Mutational analysis of a minibinder against heme oxygenase

The target is heme oxygenase from Granulibacter bethesdensis.

Target sequence: MQDNLSITLKQQTYSYHDRLDRIVRKLLITLDGYRHFLTAQYCFHRDIVPLYQKKALLQLIPDLAERNRLPAIEADAAALGLTLPSMQSAIPTGAKDTSSALGWLYVAEGSKLGAAHIARQLERHGLHDTYGLQHLHLGRDGVSGGWLRFRSLLDHTAVEAEQCIRHAQQAFRRITRYLECPG

Starting minibinder sequence: GLSAAQLRILAALDPNDPRDRAVVRQMLAEYGDDPRQSELIERLLESPGGKRIFRAIMEQAIPALIALLRGDRRPYEEFLRRLERDVAAAERE

Predicted complex (target, then binder):
């Protein structure tokens, strides 16, 4: 029996990702657009940070702590002189089980790859992997390796697919809303 | 290195899917070690015919990346030679 949750997630989130990609491409043309993008990334990652502390997920994903980008996002924001919304304003994900939490992590892991590629155009403004773009930085196996490892996990974990997909769709809607919100 | 499971997902990437093409392009940047590669990709994307063939070039990159990750550089070197020819042709359109 083939494990294909990562394929089903891709298919069932295609339109959500397509909309997000169009917004991000427009934002990442300019440094001001990147600042807005970075603030939205902070808000999203602020909201999901409790998932990185869940014991069940830490047991399932040995490198989960390394995948938490919030400290790098905060460092990038400081480098660019941004004032970030309060941590106390975080909105809970509502993910109450592993399957739902993996849906949110799917979006967090997948969006990093697409944005990193586009954001390299901003290197002409002095941004790079160790300054301003750290939160998109390559992990132990690189950004692509980290993503492929996460997709493999989804295909080999006993996951309630409907719950995972529903929460991935919710996660896409949330980051999209943050990106569309006026700064 | 990538695990056997990660390599199977790489082999199954769909070059018609822009998200999968982004993975392939990123892997070329991370694992391709020839200084000509980035220049050739940039020239391709700037050329009149480059966007038309970009999908096919990312498709060709997959087996080259798999071989490279297994320690065989020959398919990657062949990929670069083909890329160089395709870039030159795309620039002449």
């Amino acid at each position: 029996m083939q494990d294909n949750l990562s394929i089903t997630l891709k298919q069932q989130t295609y339109s959500y990702h397509d909309r997000l990609d169009r917004i991000v491409r427009k934002l990442l043309i300019t440094l001001d657009g990147y600042r807005h993008f970075l603030t939205a990334q902070y808000c999203f990652h602020r909201d999901i940070v409790p998932l990185y502390q869940k014991k069940a997920l830490l047991q399932l994903i040995p490198d989960l702590a390394e995948r938490n980008r919030l400290p790098a996002i905060e460092a990038d924001a400081a480098a660019l002189g941004l004032t970030l919304p309060s941590m106390q304003s975080a909105i809970p994900t509502g993910a109450k089980d592993t399957s739902s939490a993996l849906g949110w992590l799917y979006v967090a892991e997948g969006s990093k790859l697409g944005a990193a590629h586009i954001a390299r155009q901003l290197e002409r403004h002095g941004l790079h992997d160790t300054y301003g773009l750290q939160h998109l930085h390559l992990g132990r196996d690189g950004v692509s390796g980290g993503w492929l490892r996460f997709r493999s996990l989804l295909d080999h974990t006993a996951v309630e697919a409907e719950q995972c997909i529903r929460h991935a769709q919710q996660a896409f809607r949330r980051i999209t809303r943050y990106l569309e919100c006026p700064g | 290195g990538l695990s056997a499971a990660q390599l199977r997902i790489l082999a199954a990437l769909d070059p018609n899917d822009p998200r999968d093409r982004a993975v392939v392009r990123q892997m070329l940047a991370e694992y391709g070690d020839d200084p000509r590669q980035s220049e050739l990709i940039e020239r391709l994307l700037e050329s009149p015919g480059g966007k038309r063939i970009f999908r096919a070039i990312m498709e060709q990159a997959i087996p080259a990346l798999i071989a490279l990750l297994r320690g065989d550089r020959r398919p990657y070197e062949e990929f670069l030679r083909r890329l160089e020819r395709d870039v030159a042709a795309a620039e002449r359109e």

All structures and binding outcomes described here are computational predictions, not measurements.

The first variant carries p.Arg19Trp and p.Glu30Val, and its predicted binding is greatly reduced relative to the starting design, which remains the reference. Binder Arg19 originally rests against target Lys10, Tyr14 and His17, while binder Glu30 hydrogen-bonds to the backbone of target Val143 and Ser144 and to the serine side chain. Valine cannot form these bonds, but the variant has no reliable placement on the target, and either mutation could be responsible.

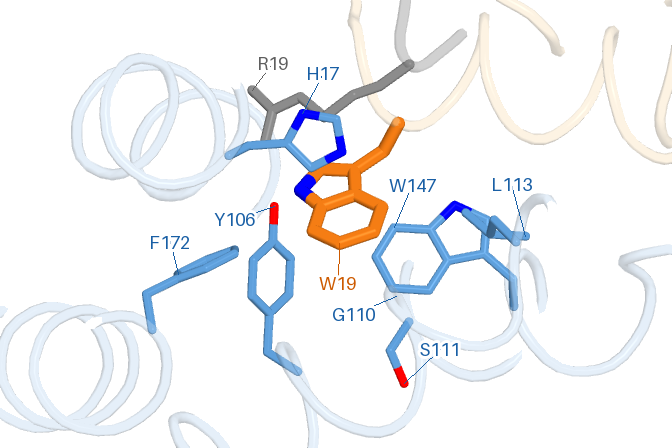
The p.Arg19Trp site near target His17, Tyr106 and Trp147, with the old side chain in gray, the new one in orange and target residues in blue. Dashes in these pictures mark polar contacts in a single prediction; only those that persist from model to model count as bonds in the text.

With p.Ser38Asp and p.Tyr76Phe, predicted binding is improved, and this variant becomes the reference. Ser38, in the binder's third helix, has no persistent contact, whereas Asp38 hydrogen-bonds to target His117 and lies against Arg120, a patch that plausibly suits a carboxylate. Binder Gln26 also gains hydrogen bonds to the backbone of target Ala115 and Ala116. Position 76 stays outside the interface, although its contribution cannot be excluded.

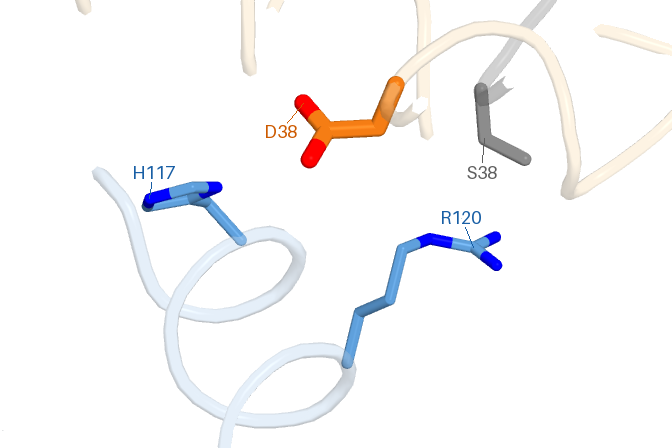
The p.Ser38Asp mutation beside target His117 and Arg120.

The pair p.Arg25Met and p.Ala29Val gives a predicted loss. Binder Arg25 hydrogen-bonds to and leans on target His117, and methionine keeps neither interaction. Val29 meets target Ala116 more fully than alanine does, but the binder's Pro35 backbone loses its bond to target Arg120. The added nonpolar contact apparently fails to repay the polar ones removed.

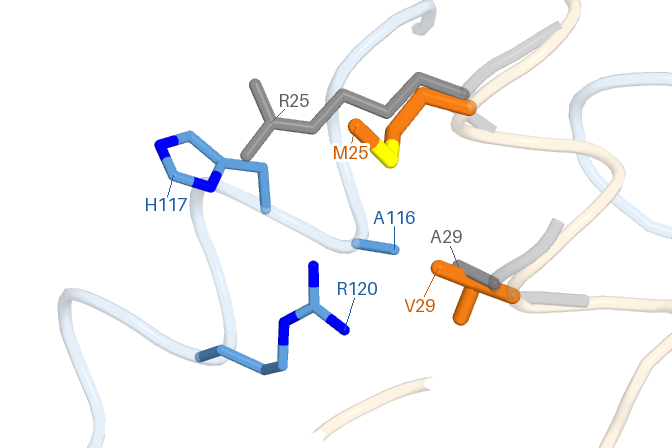
The p.Arg25Met and p.Ala29Val sites with target Ala116, His117 and Arg120.

Combining p.Asp20Gly with p.Tyr31His is computed to be highly unfavorable. Binder Asp20 forms salt bridges with target Lys10 and Arg151, while binder Tyr31 only grazes target Asp141 and Ser144. Glycine removes the charge and may loosen the second helix, making it the likelier cause, but the modelled complex is too uncertain to confirm this.

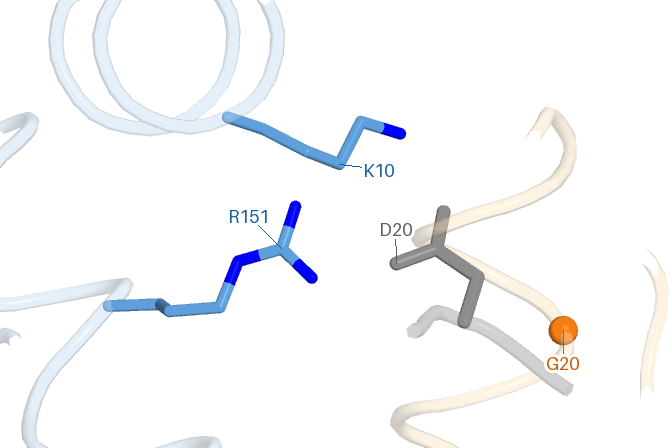
The p.Asp20Gly mutation shown with target Lys10 and Arg151.

The variant with p.Arg19Met and p.Leu83Phe is superior by the score and is adopted as the reference. Binder Arg19 hydrogen-bonds to target Thr13 and the Lys10 backbone; methionine gives up these bonds and settles among target His17, Tyr106, Gly110 and Trp147. A flexible, uncharged side chain seems well matched to this largely aromatic pocket. Position 83 makes no lasting target contact before or after, and its effect is not separated from that of Met19.

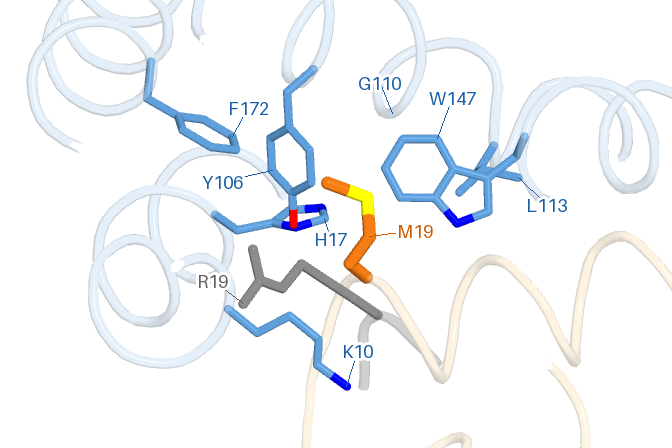
The p.Arg19Met site among target His17, Tyr106, Gly110 and Trp147.

Introducing p.Asp17Arg and p.Met19Leu causes a large predicted loss. Binder Asp17 lies against target Lys10, so arginine would bring like charges together. Leucine stays hydrophobic but branches, and it may fit the methionine pocket less well. Both explanations are tentative because no dependable bound arrangement emerges.

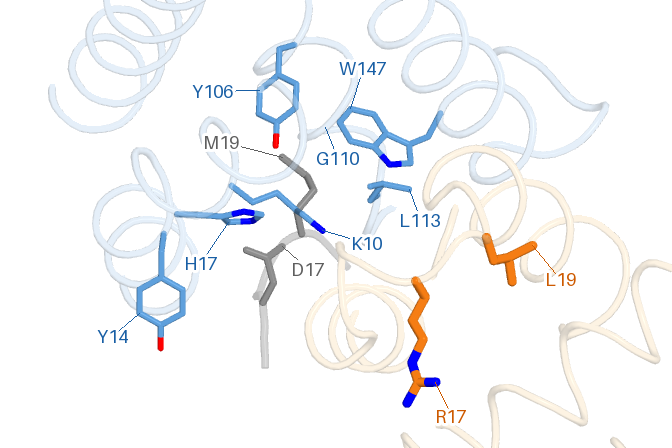
The p.Asp17Arg and p.Met19Leu sites near target Lys10, His17 and Trp147.

For p.Ala5Glu with p.Ala12Gly, predicted binding is sharply reduced. The contacts do not readily explain this: binder Glu5 turns a marginal contact with target Ser152 into a hydrogen bond, and position 12 remains off the interface. Binder Gln6 does lose contact with target Arg149, but other contacts appear. Glycine may destabilize the binder's first helix.

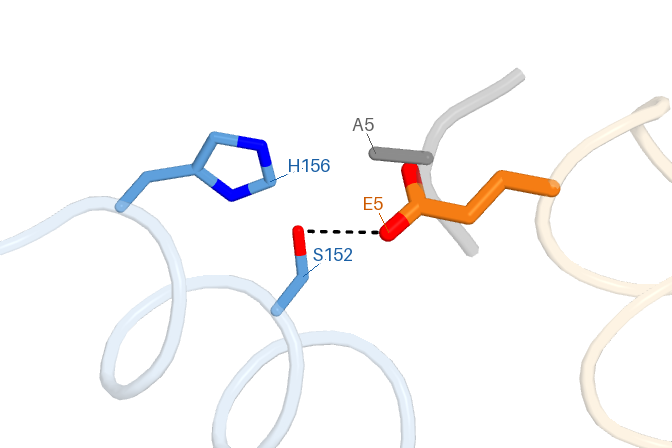
The p.Ala5Glu mutation next to target Ser152 and His156.

A variant bearing p.Ile9His and p.Asp38His is far inferior by the score. Binder Ile9 nestles against target Leu148, Arg151 and Ser152, whereas His9 merely brushes Arg151. His38 stays beside target His117 and Arg120 without the aspartate's hydrogen bond. Binder Arg25 also loses its bond to His117 and approaches the target's own Arg25, a like charge. Poorer hydrophobic packing and a disturbed polar network probably both contribute.

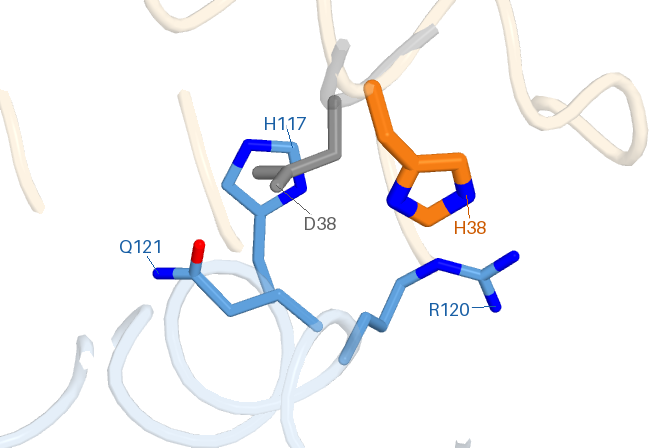
The p.Asp38His site with target His117, Arg120 and Gln121.

Together, p.Gln6Glu and p.Glu59Ala produce a predicted gain, and both pass into the reference. Binder Glu6 touches target Leu148 and Arg149 just as glutamine does, and position 59 has no stable target contact in either form, so the contacts offer no clear explanation. A negative charge near Arg149 may help, but this variant does not isolate that effect.

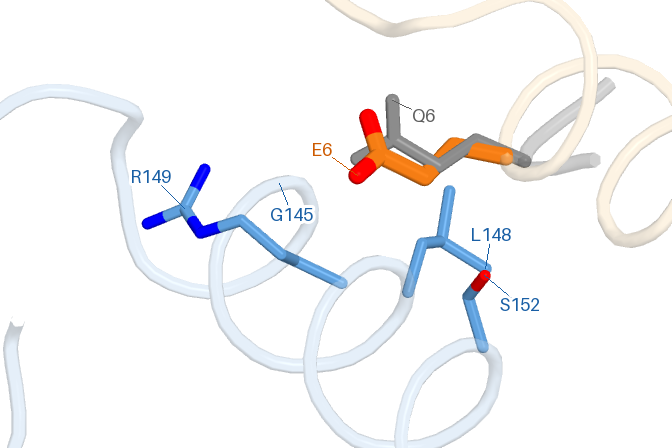
The p.Gln6Glu mutation alongside target Leu148 and Arg149.

Predicted binding is greatly reduced by p.Leu13Phe with p.Glu30Asp. In the reference, binder Leu13 scarcely reaches target Arg151, while Glu30 rests on target Gly142 and bonds to Val143 and Ser144. Aspartate keeps the charge but is one methylene shorter and may not span the gap. The variant cannot be positioned with confidence, and the bulk of phenylalanine could also matter.

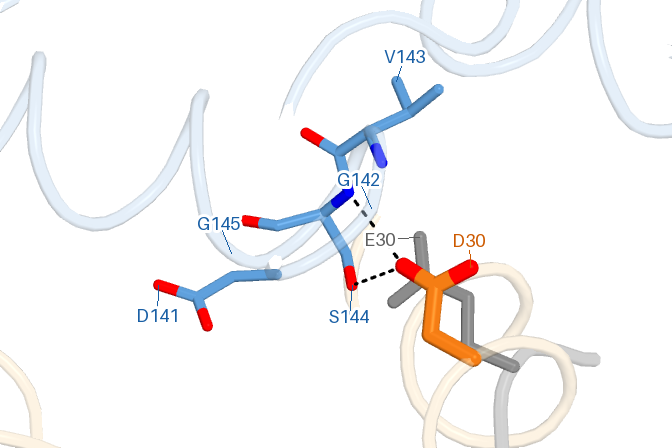
The p.Glu30Asp site near target Gly142, Val143 and Ser144.

The mutations p.Arg25Lys and p.Glu42Val are computed to be unfavorable. Lysine retains the charge of binder Arg25 but loses its hydrogen bond to target His117 and hardly contacts that ring. Valine abolishes both the salt bridge from binder Glu42 to target Arg25 and its contact with His117. This patch seems to depend on side-chain reach and bonding geometry as well as charge.

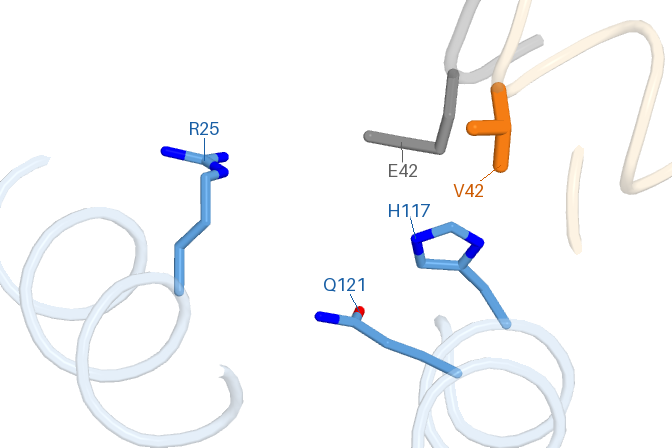
The p.Glu42Val mutation with target Arg25, His117 and Gln121.

With p.Leu2Tyr and p.Pro35Arg, predicted binding is essentially unchanged, and the reference is retained. Binder Tyr2 sits more firmly than leucine on target Gly145 and Leu148 and hydrogen-bonds to the Gly145 backbone. Binder Arg35 gains a salt bridge to target Glu123, but the backbone bond to target Arg120 gives way to a close approach of positive charges. These effects may cancel.

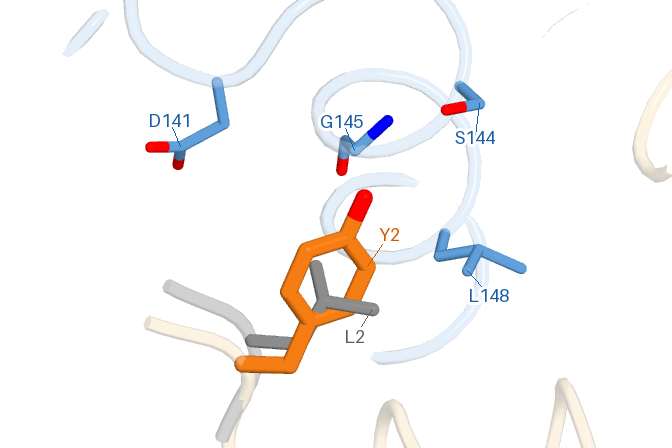
The p.Leu2Tyr site beside target Gly145 and Leu148.

Pairing p.Leu2Ala with p.Gln26Tyr yields a severe predicted loss. Binder Leu2 is peripheral, whereas Gln26 bonds to the backbone of target Ala115 and Ala116 and lies against Val143. A rigid aromatic ring is unlikely to reproduce the amide's bonds in that space, although no trustworthy complex is available to show its contacts.

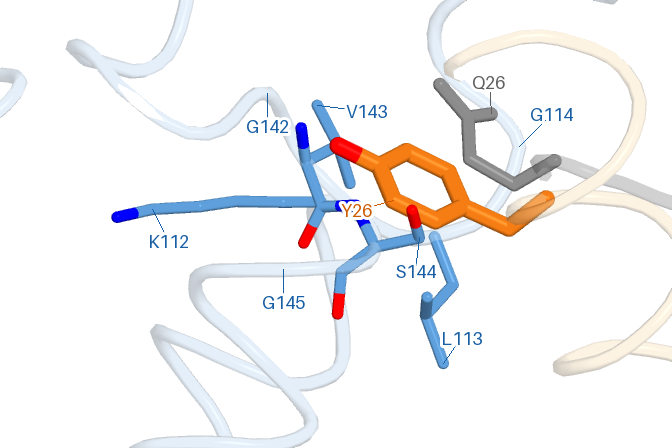
The p.Gln26Tyr mutation near target Leu113, Gly114 and Val143.

The variant containing p.Glu6Trp and p.Gln26Trp is markedly inferior by the score. Its position on the target is unresolved. Tryptophan at binder position 6 removes the charge beside target Arg149, and at position 26 it replaces a slender amide bonded to the target backbone. Crowding is plausible, but it cannot be assigned to one site.

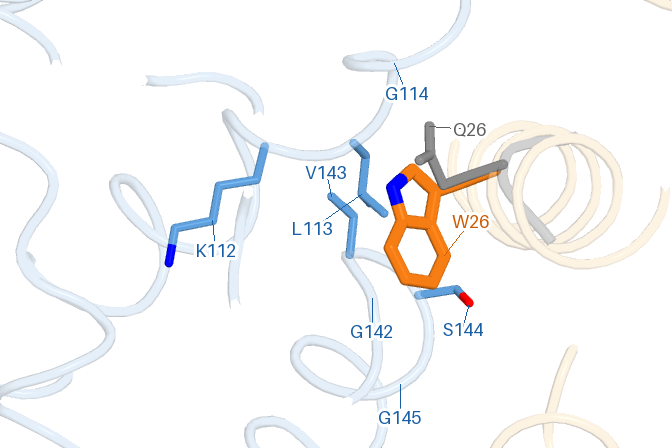
The p.Gln26Trp site with target Leu113, Val143 and Ser144.

When p.Val23Ile accompanies p.Asp38Val, predicted binding is reduced. Binder Ile23 contacts the same target residues as valine, Leu113 and Trp147, so the larger side chain finds no new partner. Val38 still touches target Arg120 but loses His117 altogether. As with histidine at position 38, the missing hydrogen bond is a reasonable, though unproven, cause.

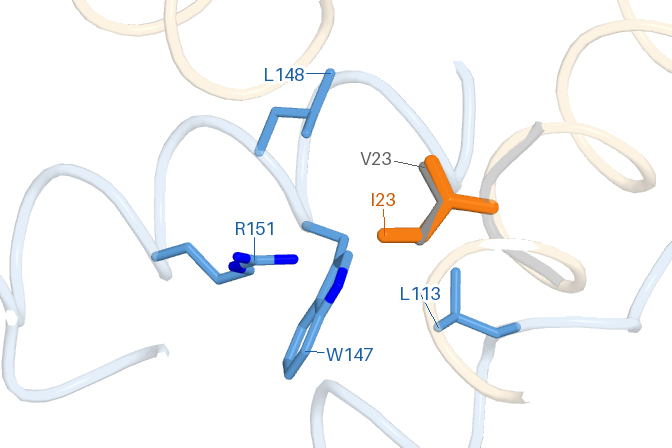
The p.Val23Ile mutation next to target Leu113 and Trp147.

The combination of p.Ile9Asp and p.Glu30Leu is computed to be strongly unfavorable. Aspartate puts a charge where binder Ile9 covers target Leu148, and leucine removes the carboxylate that bonds to target Val143 and Ser144. Each mutation appears to oppose the chemistry of its site, and no well-defined binding mode is predicted.

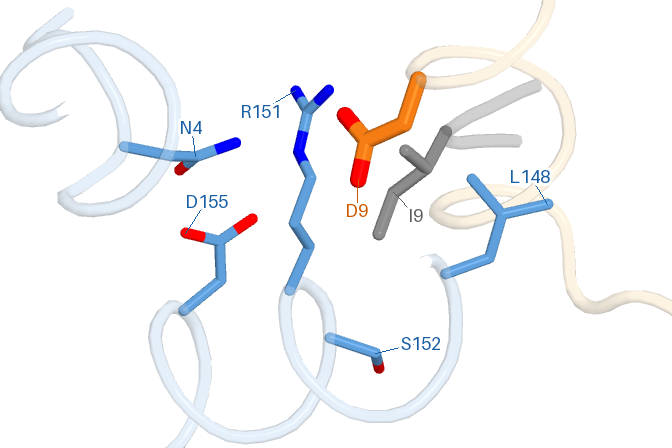
The p.Ile9Asp site among target Leu148, Arg151 and Ser152.

A large predicted loss follows p.Gln26Ile with p.Pro35Asp. The isoleucine side chain cannot hydrogen-bond to the backbone of target Ala115 and Ala116, and replacing proline may relax the binder loop that meets target Arg120. The variant's placement is too doubtful to distinguish these possibilities.

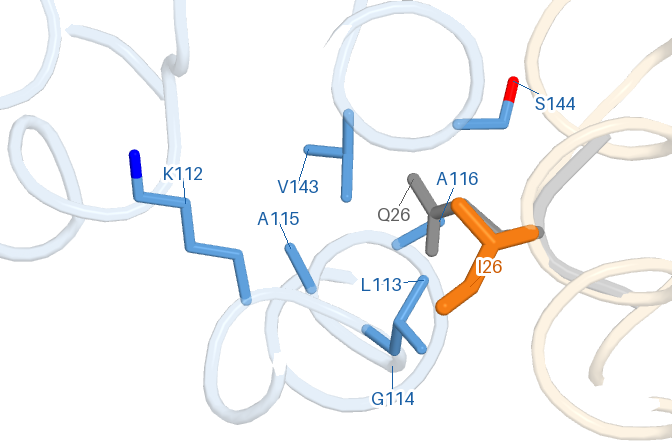
The p.Gln26Ile mutation beside target Ala115, Ala116 and Val143.

With p.Leu2Ala and p.Gln26Asn, predicted binding is greatly reduced. The shorter amide bonds to the backbone of target Leu113 instead of Ala115 and Ala116, while binder Ala2 makes no consistent contact. Binder Glu30 also loses its bond to the target Ser144 side chain, and binder Asp38 parts from target His117. Glutamine's length may therefore keep neighboring contacts aligned, although p.Leu2Ala is never tested alone.

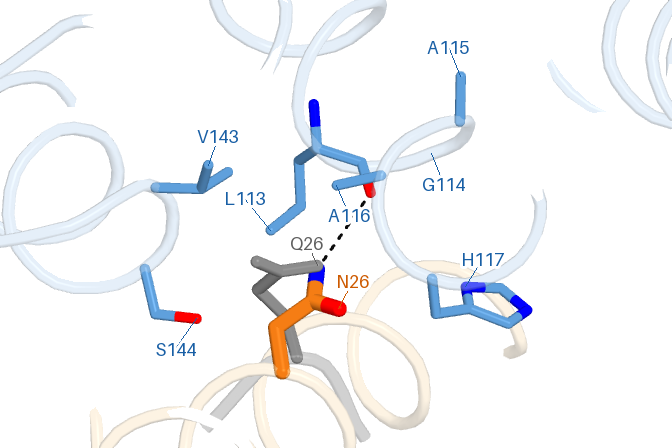
The p.Gln26Asn site with target Leu113, Ala115 and Ala116.

The best design overall carries p.Gln6Glu, p.Arg19Met, p.Ser38Asp, p.Glu59Ala, p.Tyr76Phe and p.Leu83Phe. Its predicted binding is greatly improved over the starting design, and its interface is modelled with confidence.

Final minibinder sequence: GLSAAELRILAALDPNDPMDRAVVRQMLAEYGDDPRQDELIERLLESPGGKRIFRAIMAQAIPALIALLRGDRRPFEEFLRRFERDVAAAERE

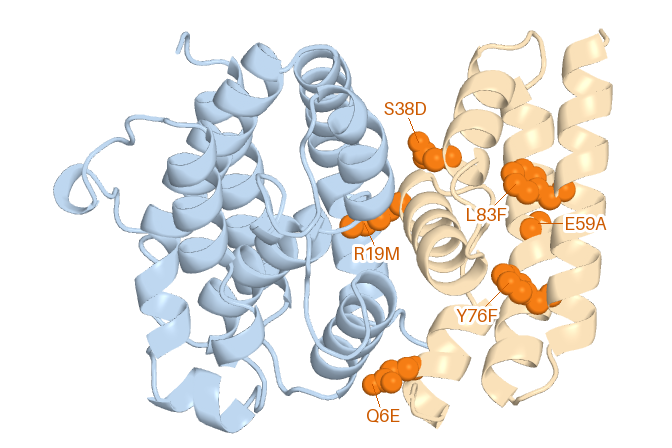
The final complex, with the target in pale blue, the binder in pale orange and side chains that differ from the start as orange spheres.

The predictions favor an interface centered on the binder's second helix, with hydrophobic side chains of moderate size: Met19 against target His17, Leu113 and Trp147, and Val23 against Leu113 and Trp147. From the first helix, Ile9 covers target Leu148, and Glu6 lies beside target Arg149. Polar residues of the appropriate length appear equally important, particularly binder Gln26 for the backbone of target Ala115 and Ala116, and binder Glu30 for target Val143 and Ser144.

Around this core, the predictions favor acidic residues facing the target's basic ones: binder Asp17 and Asp20 at Lys10, Asp20 also at Arg151, Asp38 at Arg120, and Glu42 at target Arg25. Binder Arg25 and Asp38 both supply hydrogen bonds to target His117. The predictions disfavor aromatic, branched or shorter residues at position 26, shorter or nonpolar residues at position 30, polar residues at position 9, removal of these acidic partners, and glycine within the helices. Because mutations are tested in pairs, each of these single-position preferences remains an inference.